The target is the Lar family restriction alleviation protein from Bacillota.

Target sequence: MDPIYEIELEDCPFCGGPGVMQEENGWCVYVECPDCGAHTAYTAFEGEDGRMQAAKTAAQLWHVGKVIGPGVGD

Starting minibinder sequence: SSVEEEYARFIRVFGEEGEEVLEVVMEVVEEEGYDVESDDGELKQELWKDAKEVLREQGIEVDEEIDAIIAHSVQIIFIVVRKLREEERRRRS

Structure prediction before any mutation:
């Protein structure tokens, strides 16, 4: 129904779990793995057209592996 | 503390460039008087746009990487300021 949640997402590069599109308070989106907490950087937007573009950007970051790990580097 | 851990993670991910961007966003918050105690998406969006404009005025190109650092800086500021003010209220009683 909402097109940003229809974007196909690859498995998490850290744990192999699912990627899930997330939106915070109508101002940014990102992809997160609910299993390990890995996520893309936040992609801020304005307006409905910006929202779809931001979701595509977040999905691209996820696809190319530009993902922030939950504790990587400890 | 949780505040110090979140800042350390931000710096680990974004480095010196992230620190510079965060300082610009902090200056915008102080100069424009943003109410960072509110968890309001419209305020966060406005801060994000204002910070981008300030960076561009300084001659900095805002590409995808810089844009992401701004968004994370906005979130860090809203979290950190709120926690620091809670600590002050407890100490003052």
């Amino acid at each position: 129904m909402d097109p940003i949640y229809e974007i196909e997402l690859e498995d998490c590069p850290f744990c192999g779990g699912p990627g899930v599109m997330q939106e915070e308070n109508g101002w940014c989106v990102y992809v997160e793995c609910p299993d390990c907490g890995a996520h893309t950087a936040y992609t801020a937007f304005e307006g409905e057209d910006g929202r779809m573009q931001a979701a595509k950007t977040a999905a691209q970051l996820w696809h190319v592996g530009k993902v922030i790990g939950p504790g990587v580097g400890d | 503390s949780s505040v110090e851990e979140e800042y350390a993670r931000f710096i680990r991910v974004f480095g010196e460039e992230g620190e510079e961007v965060l300082e610009v966003v902090m200056e915008v918050v102080e100069e424009e008087g943003y109410d960072v105690e509110s968890d309001d998406g419209e305020l966060k969006q406005e801060l994000w746009k204002d910070a981008k404009e300030v960076l561009r005025e300084q001659g900095i190109e805002v590409d995808e990487e810089i844009d992401a650092i701004i968004a994370h800086s906005v979130q860090i500021i809203f979290i950190v300021v709120r926690k620091l003010r809670e600590e002050e209220r407890r100490r003052r009683s």

All the structures and binding effects here are model predictions, and experiments might tell a different story.

## Variant 1: L43V

We begin with L43V in the binder's helix 3, where the leucine makes no lasting contact with the target. The mutant is predicted to bind more avidly than the starting design, and it becomes the current lead. The valine doesn't engage the target either, so the contacts leave this gain unexplained.

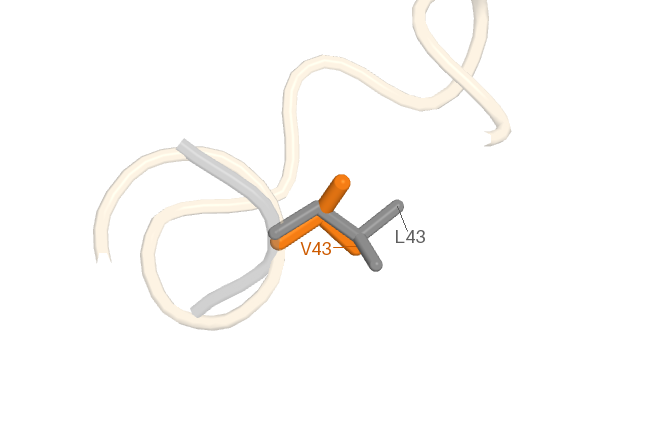
Here is L43V, with the old side chain gray and the new one orange; target residues, blue in other close-ups, are too distant to appear. Throughout, dashed lines are the polar contacts of just the one model drawn; the text follows the consensus of the predictions, so the two can differ.

## Variant 2: A71G

A71G removes a methyl group in helix 4 that rests against the target's W27 and Y42. After this mutation, the binder is expected to hold on more tightly, and we carry it forward. Glycine only grazes the target's W27, Y42 and A44, but binder R9, V13 and F14 gain contacts with target G71, K66 and A41, respectively. Losing the methyl may let the binder settle closer.

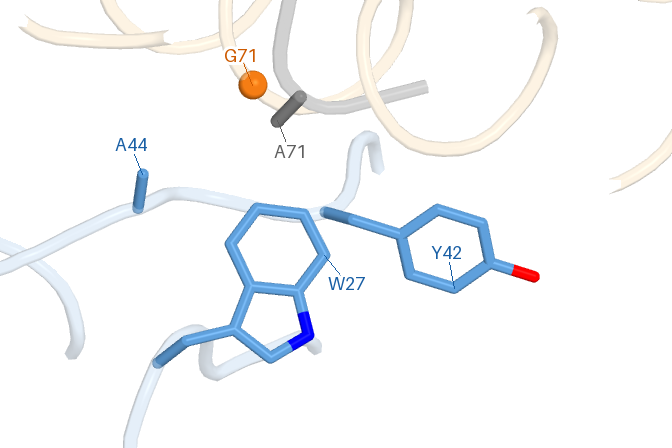
A71G is shown with the target's W27, Y42 and A44.

## Variant 3: G41M

In helix 3, G41M replaces a glycine that just brushes the target's N25 and W27. The mutation is predicted to be neutral for binding, so the current lead stays. Methionine lies against both residues, and binder D39 no longer sits near the like-charged target E24. Perhaps the cost of ordering a flexible side chain cancels these gains.

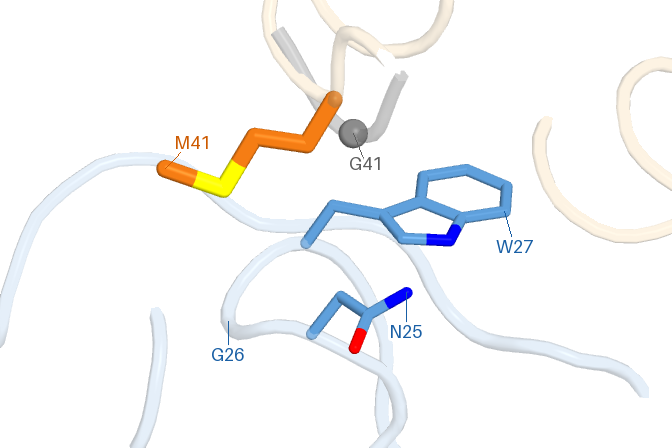
G41M appears beside the target's N25, G26 and W27.

## Variant 4: K44W

Next is K44W in helix 3, where the lysine forms a salt bridge with the target's E24 and leans on its W27. Set against the current lead, this variant's computed binding is far inferior. The model cannot place it reliably on the target. A likely reason is that tryptophan gives up the charge pairing and puts a broad ring where a slender chain fitted.

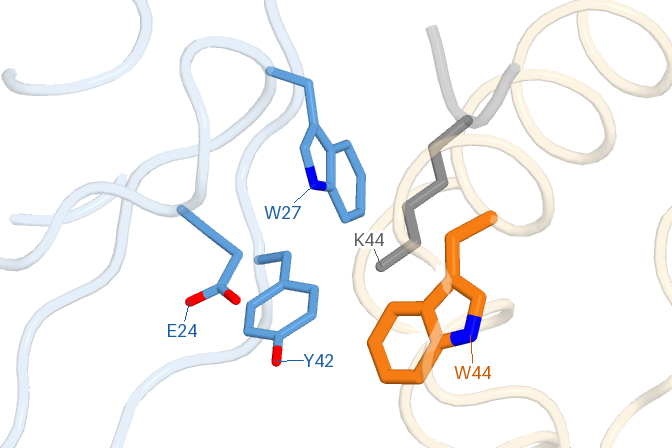
K44W is drawn with the target's E24, W27 and Y42.

## Variant 5: K44Y/W48H/H72V

K44Y/W48H/H72V changes that same lysine, along with binder W48, which lies on the target's A44 and F45. It also replaces H72 of helix 4, which touches the target's A41, Y42 and I68 and hydrogen-bonds to the Y42 backbone. The mutant is expected to bind far less avidly than the current lead. No trustworthy complex emerges, and any of the three mutations could be responsible.

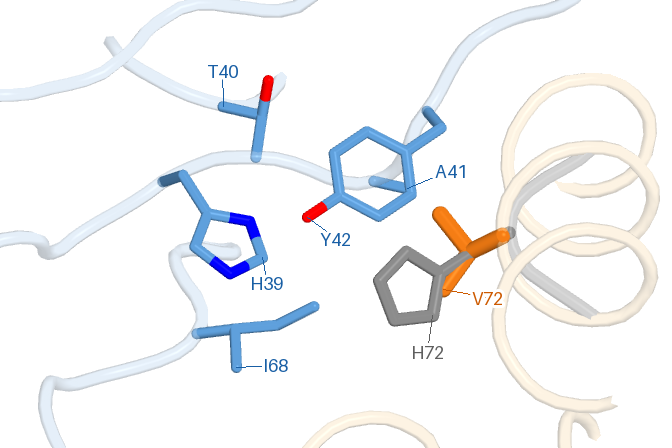
H72V, laid onto the earlier design's pose, is shown with the target's H39, A41, Y42 and I68.

## Variant 6: R9Y/V13Y/Q75D

Now consider R9Y/V13Y/Q75D. In helix 1, R9 runs along the target's G69, P70 and G71, while V13 meets its K66 and I68. In helix 4, Q75 hydrogen-bonds to the target's E24 and touches its W27 and Y42. After these mutations, the modelled hold is much looser than the current lead's. The binding geometry is uncertain. Aspartate might repel target E24, or the tyrosines might crowd the target's loop.

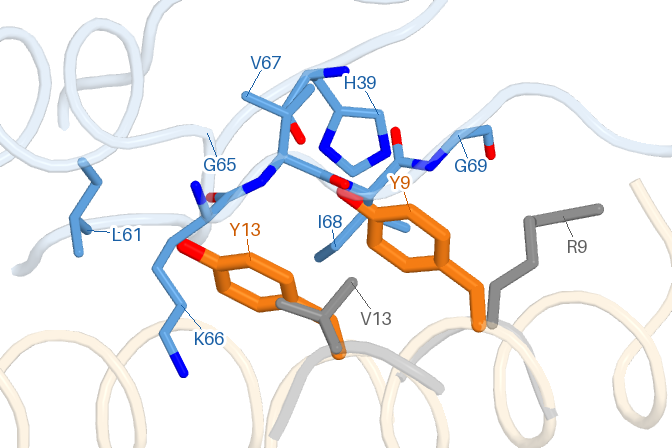
R9Y and V13Y are laid onto the earlier design's pose near target residues including K66, I68 and G69.

## Variant 7: K49R/A68L/Q75N

K49R/A68L/Q75N revisits that glutamine. It also alters K49 of helix 3, salt-bridged to target E46, and A68 of helix 4, which skims the target's A41, Y42, T43, T57 and L61. The combination is predicted to be detrimental to binding. Arginine and asparagine keep their predecessors' partners, and leucine presses on the target's A41, T43 and L61. Yet binder V13 and F14 lose touch with target K66 and A41, respectively. Added bulk may prop the binder away, though no mutation is isolated.

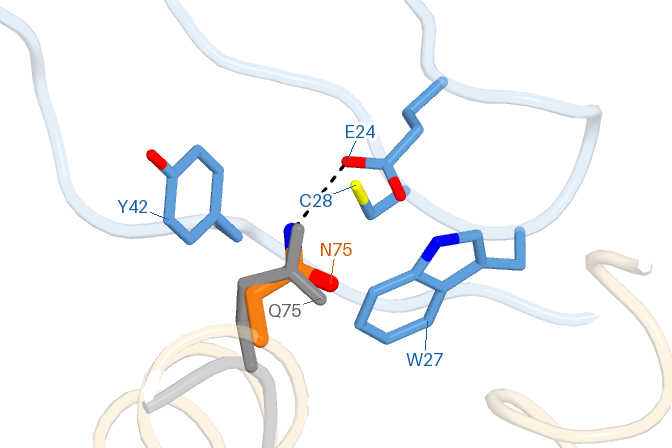
Q75N is shown among the target's E24, W27, C28 and Y42.

## Variant 8: K49N

K49N changes only the lysine that lies against target E46 and pairs with its charge. Compared with the current lead, its predicted binding is far inferior. The model finds no convincing way to dock it. Asparagine is short and neutral, which suggests that this site needs reach, positive charge or both.

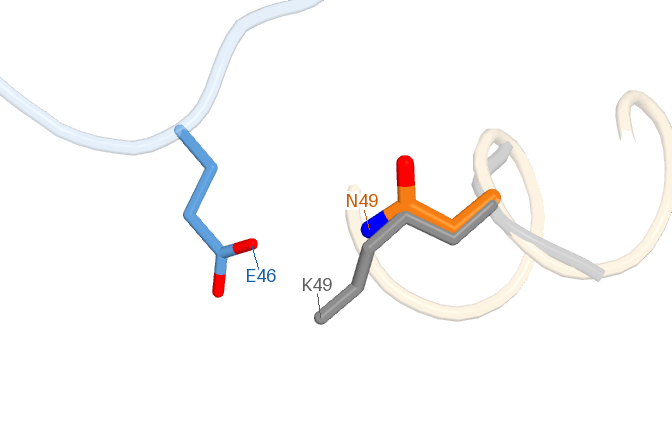
K49N is laid onto the earlier design's pose beside the target's E46.

## Variant 9: G41S/D67S/Q75H

In G41S/D67S/Q75H, the old glycine brushes target N25 and W27, D67 of helix 4 has no steady partner, and the glutamine hydrogen-bonds to target E24. The mutant is predicted to bind more avidly and becomes the current lead. Binder S41 now hydrogen-bonds to the target's N25 backbone and touches its W27, while S67 stays free. Binder H75 gives up the hydrogen bond but still meets target W27 and Y42.

Elsewhere, binder E64 reaches target Q53 and T57, and binder D39 is no longer close to target E24. The backbone bond and reduced repulsion may both help, but we can't divide the credit.

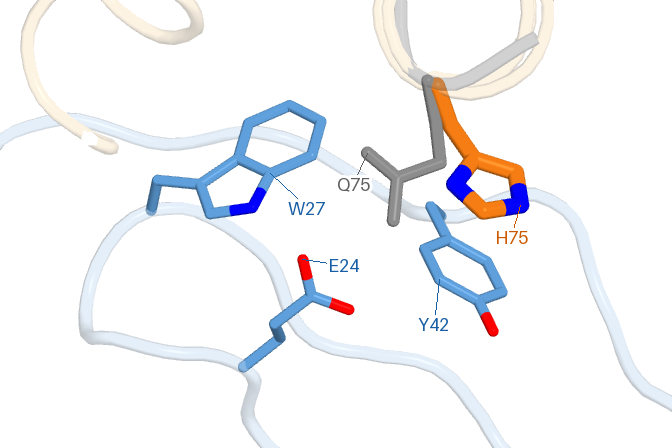
Q75H appears with the target's E24, W27 and Y42.

## Variant 10: F78R

F78R replaces a helix 4 phenylalanine that has no regular contact with the target. After this mutation, the binder is predicted to hold on much more loosely than the current lead. The arginine forms a salt bridge with target E24, but binder K44 loses its own, and binder H75 leaves target W27. In this setting, the arginine may displace a more useful charge pair.

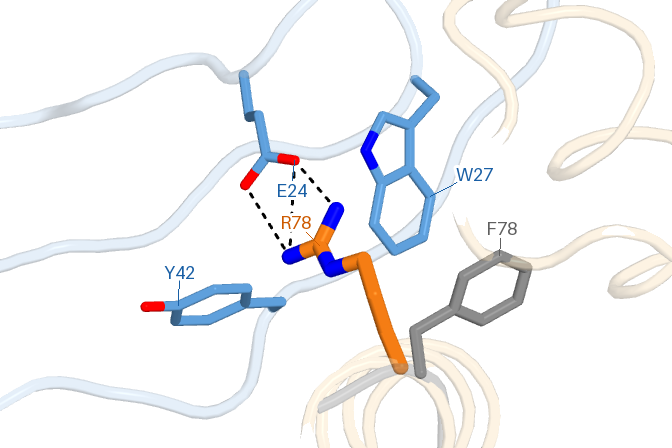
F78R is drawn with the target's E24, W27 and Y42.

## Variant 11: G71W

G71W returns to the binder glycine that lightly touches target W27, Y42 and A44. It is predicted to be strongly detrimental to binding. No dependable bound structure results. Since even alanine fares worse than glycine here, there is probably no room for an indole ring.

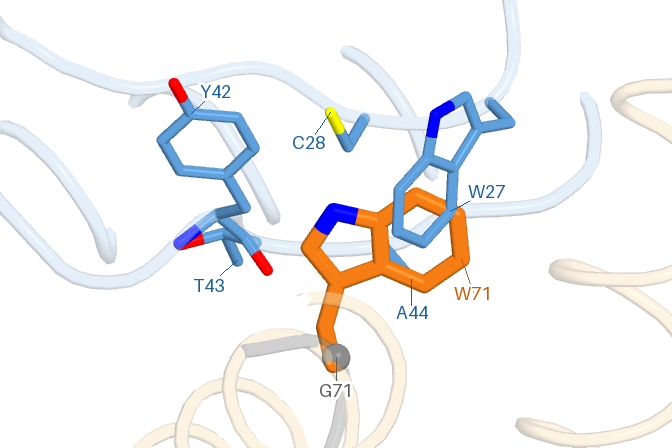
G71W is laid onto the earlier design's pose among the target's W27, C28, Y42, T43 and A44.

## Variant 12: K49H/E65Y/H72F

K49H/E65Y/H72F alters the lysine paired with target E46 and the histidine bonded to target Y42. It also replaces E65 of helix 4, which touches target L61 and forms a salt bridge with target K66. Set against the current lead, its modelled binding is far inferior. Its placement is unresolved. Lost charge pairs could explain this, as could a phenylalanine ring that cannot hydrogen-bond as histidine does.

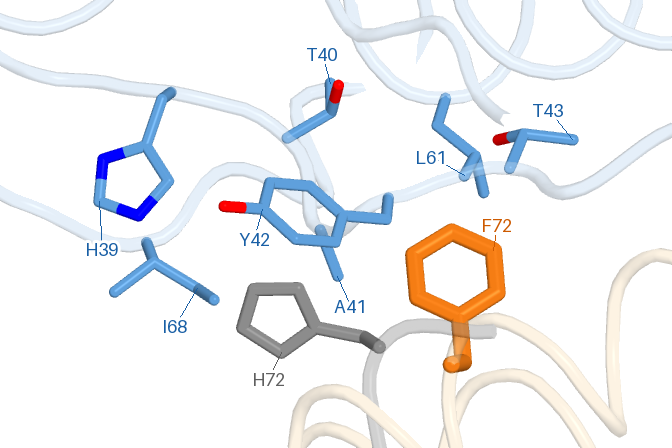
H72F is shown with target residues including A41, Y42 and I68.

## Variant 13: E64A

E64A shortens a helix 4 glutamate that rests on the target's Q53 and T57. The mutant is expected to bind about as well as the current lead, which we keep. Alanine retains the contact with target T57, and binder S41 settles against target N25. The glutamate's charge and length seem to contribute little.

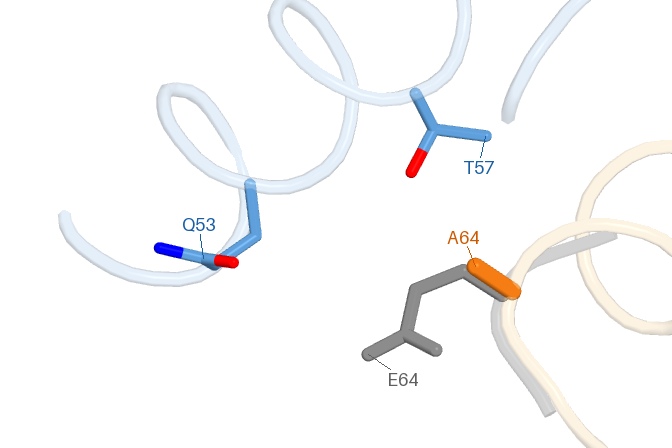
E64A appears next to the target's Q53 and T57.

## Variant 14: H72T

H72T changes just the histidine that nestles among target A41, Y42 and I68 and bonds to the Y42 backbone. Afterwards, the binder's computed hold is much looser than the current lead's. Threonine keeps the contact with target A41 and a hydrogen bond to the Y42 backbone. However, it loses the backbone-to-backbone bond and the packing against target Y42 and I68, and other helix 4 contacts slip too. It is probably too small to fill the site.

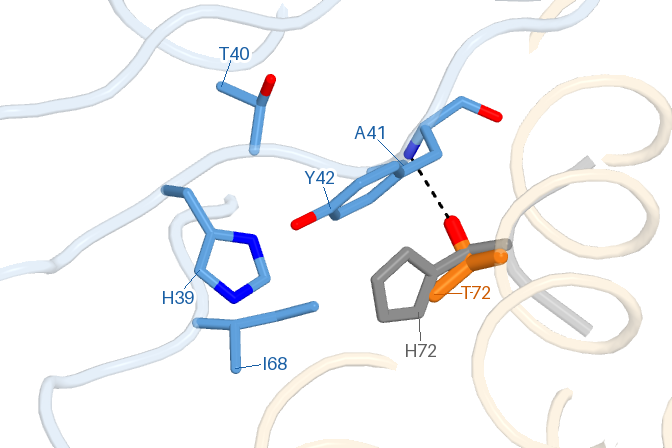
H72T is drawn with the target's H39, T40, A41, Y42 and I68.

## Variant 15: R9L/R12W/V74L

For R9L/R12W/V74L, binder R9 starts out against target P70 and G71, nearby R12 has no stable contact, and V74 of helix 4 touches target W27. The set is predicted to be detrimental to binding. Binder L9 shifts to target G69, W12 finds no partner, and L74 stays on target W27. Binder E6 gains a hydrogen bond to target H39, but binder S41 loses its bond to target N25, and H75 leaves target W27. The binder may sit a little differently, though we can't say which mutation causes it.

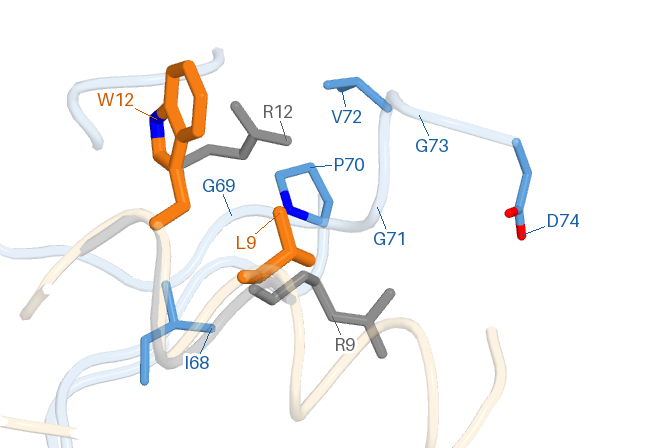
R9L and R12W are shown along the target's I68 through D74.

## Variant 16: V21A/Q45R/F78R

V21A/Q45R/F78R changes two binder residues without steady target contacts, V21 in helix 2 and F78. It also changes Q45 of helix 3, which hydrogen-bonds to the target's F45 backbone and touches its E46. Against the current lead, its predicted binding is superior, so we carry all three forward. Binder R45 keeps those contacts and adds a hydrogen bond to the target's G26 backbone, while A21 stays clear of the target.

Notice that F78R, so costly alone, now makes no bridge to target E24, and binder K44 keeps its own. Binder H75 leaves target W27 in both cases, which points to the lysine's lost bridge as the earlier problem. Q45R plausibly helps, but it isn't tested alone.

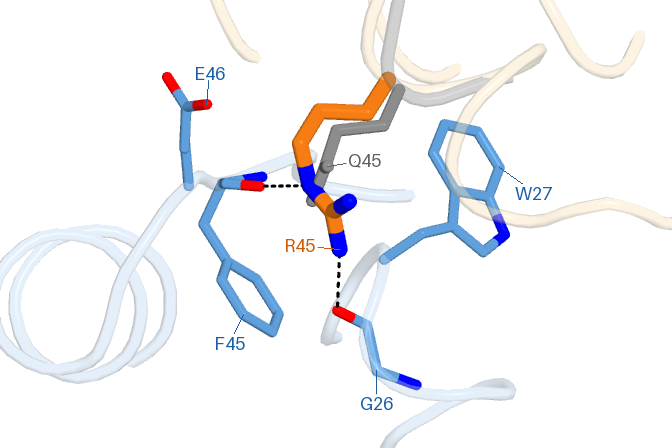
Q45R appears with the target's G26, W27, F45 and E46.

## Variant 17: E5R

E5R reverses the charge of a helix 1 residue with no persistent target contact. The mutant is predicted to bind less avidly than the current lead. The arginine only grazes target G73, and binder R9 gains a hydrogen bond to the target's P70 backbone. These contacts don't account for the decline.

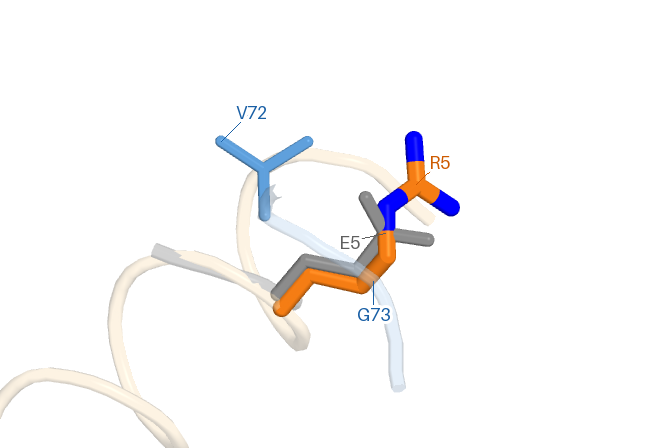
E5R is shown near the target's V72 and G73.

## Variant 18: M26A/E64A/I70V

M26A/E64A/I70V trims the glutamate beside target Q53 and T57, together with M26 in helix 2 and I70 in helix 4, neither of which steadily touches the target. After these mutations, the expected hold is much looser than the current lead's. The model settles on no clear arrangement. Because E64A alone is neutral in an earlier lead, we might suspect that the other two weaken the binder's own packing.

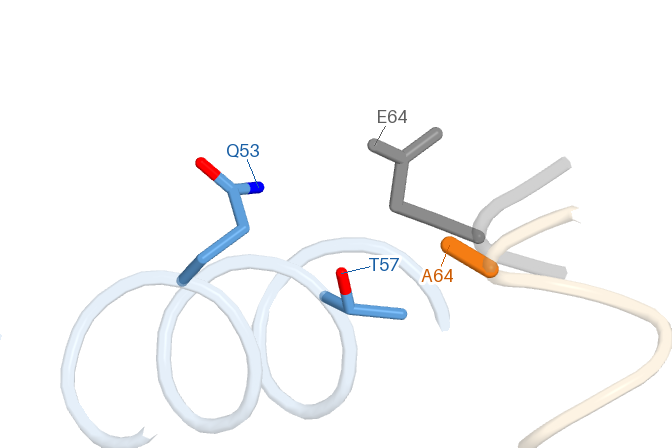
E64A is drawn with the target's Q53 and T57.

## Variant 19: F10E/S41R/K49Y

In F10E/S41R/K49Y, the old helix 1 phenylalanine skims target I68, the serine bonds to the target's N25 backbone, and the lysine pairs with target E46. The combination is predicted to be strongly detrimental to binding. Glutamate and arginine keep the old contacts, but tyrosine offers target E46 a hydrogen bond in place of a salt bridge. Binder K44 also loses its bridge to target E24. Those losses may outweigh the new contacts of binder H75 and I76 with target W27 and Y42.

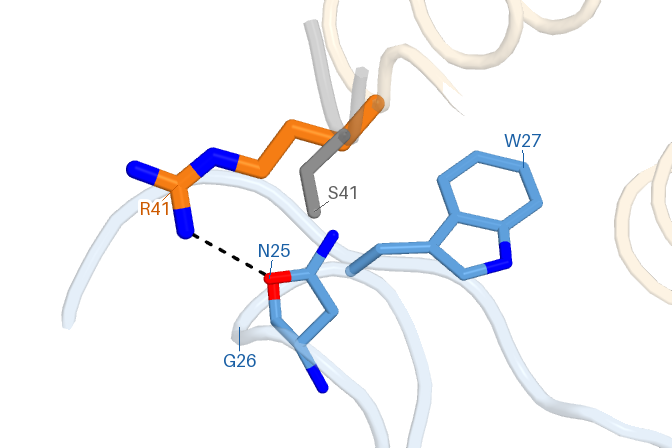
S41R appears beside the target's N25, G26 and W27.

## What this target wants

The best design overall is variant 16, which carries V21A/G41S/L43V/Q45R/D67S/A71G/Q75H/F78R. It is predicted to bind far better than the start, with a confidently modelled interface.

Final sequence: SSVEEEYARFIRVFGEEGEEALEVVMEVVEEEGYDVESDDSEVKRELWKDAKEVLREQGIEVDEEISAIIGHSVHIIRIVVRKLREEERRRRS

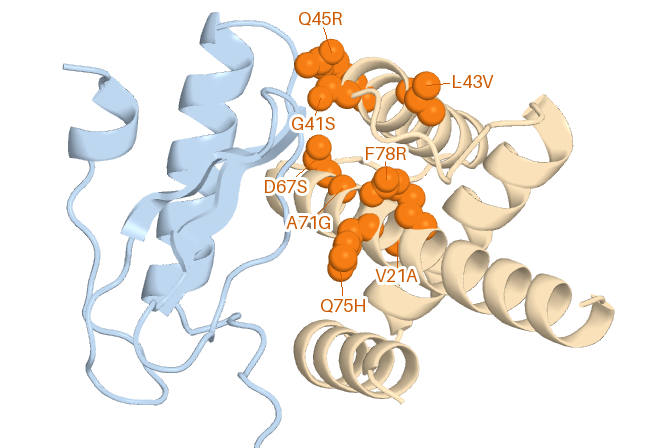
The whole final complex has the target in pale blue and the binder in pale orange, with side chains that differ from the start as orange spheres.

On the binder's helix 3, the predictions favor long, positive side chains, with K44 pairing with target E24 and K49 with target E46. Between them, binder W48 covers target A44 and F45. Binder S41 and R45 hydrogen-bond to the target's backbone, though each arrives with other mutations.

On helix 4, they favor a close fit to the target's W27 and its loop around Y42. That means glycine at binder position 71 and, at 72, a histidine that both fills space and hydrogen-bonds. Binder E65 pairs with target K66, while position 64 appears tolerant of alanine. From helix 1, R9 and V13 line the target's loop from K66 to G71.

The predictions argue against bulk at binder position 71, a small residue at 72, and neutral replacements for either lysine. They also suggest caution in trimming several hydrophobic residues away from the interface, and in adding a salt bridge that displaces one already in place.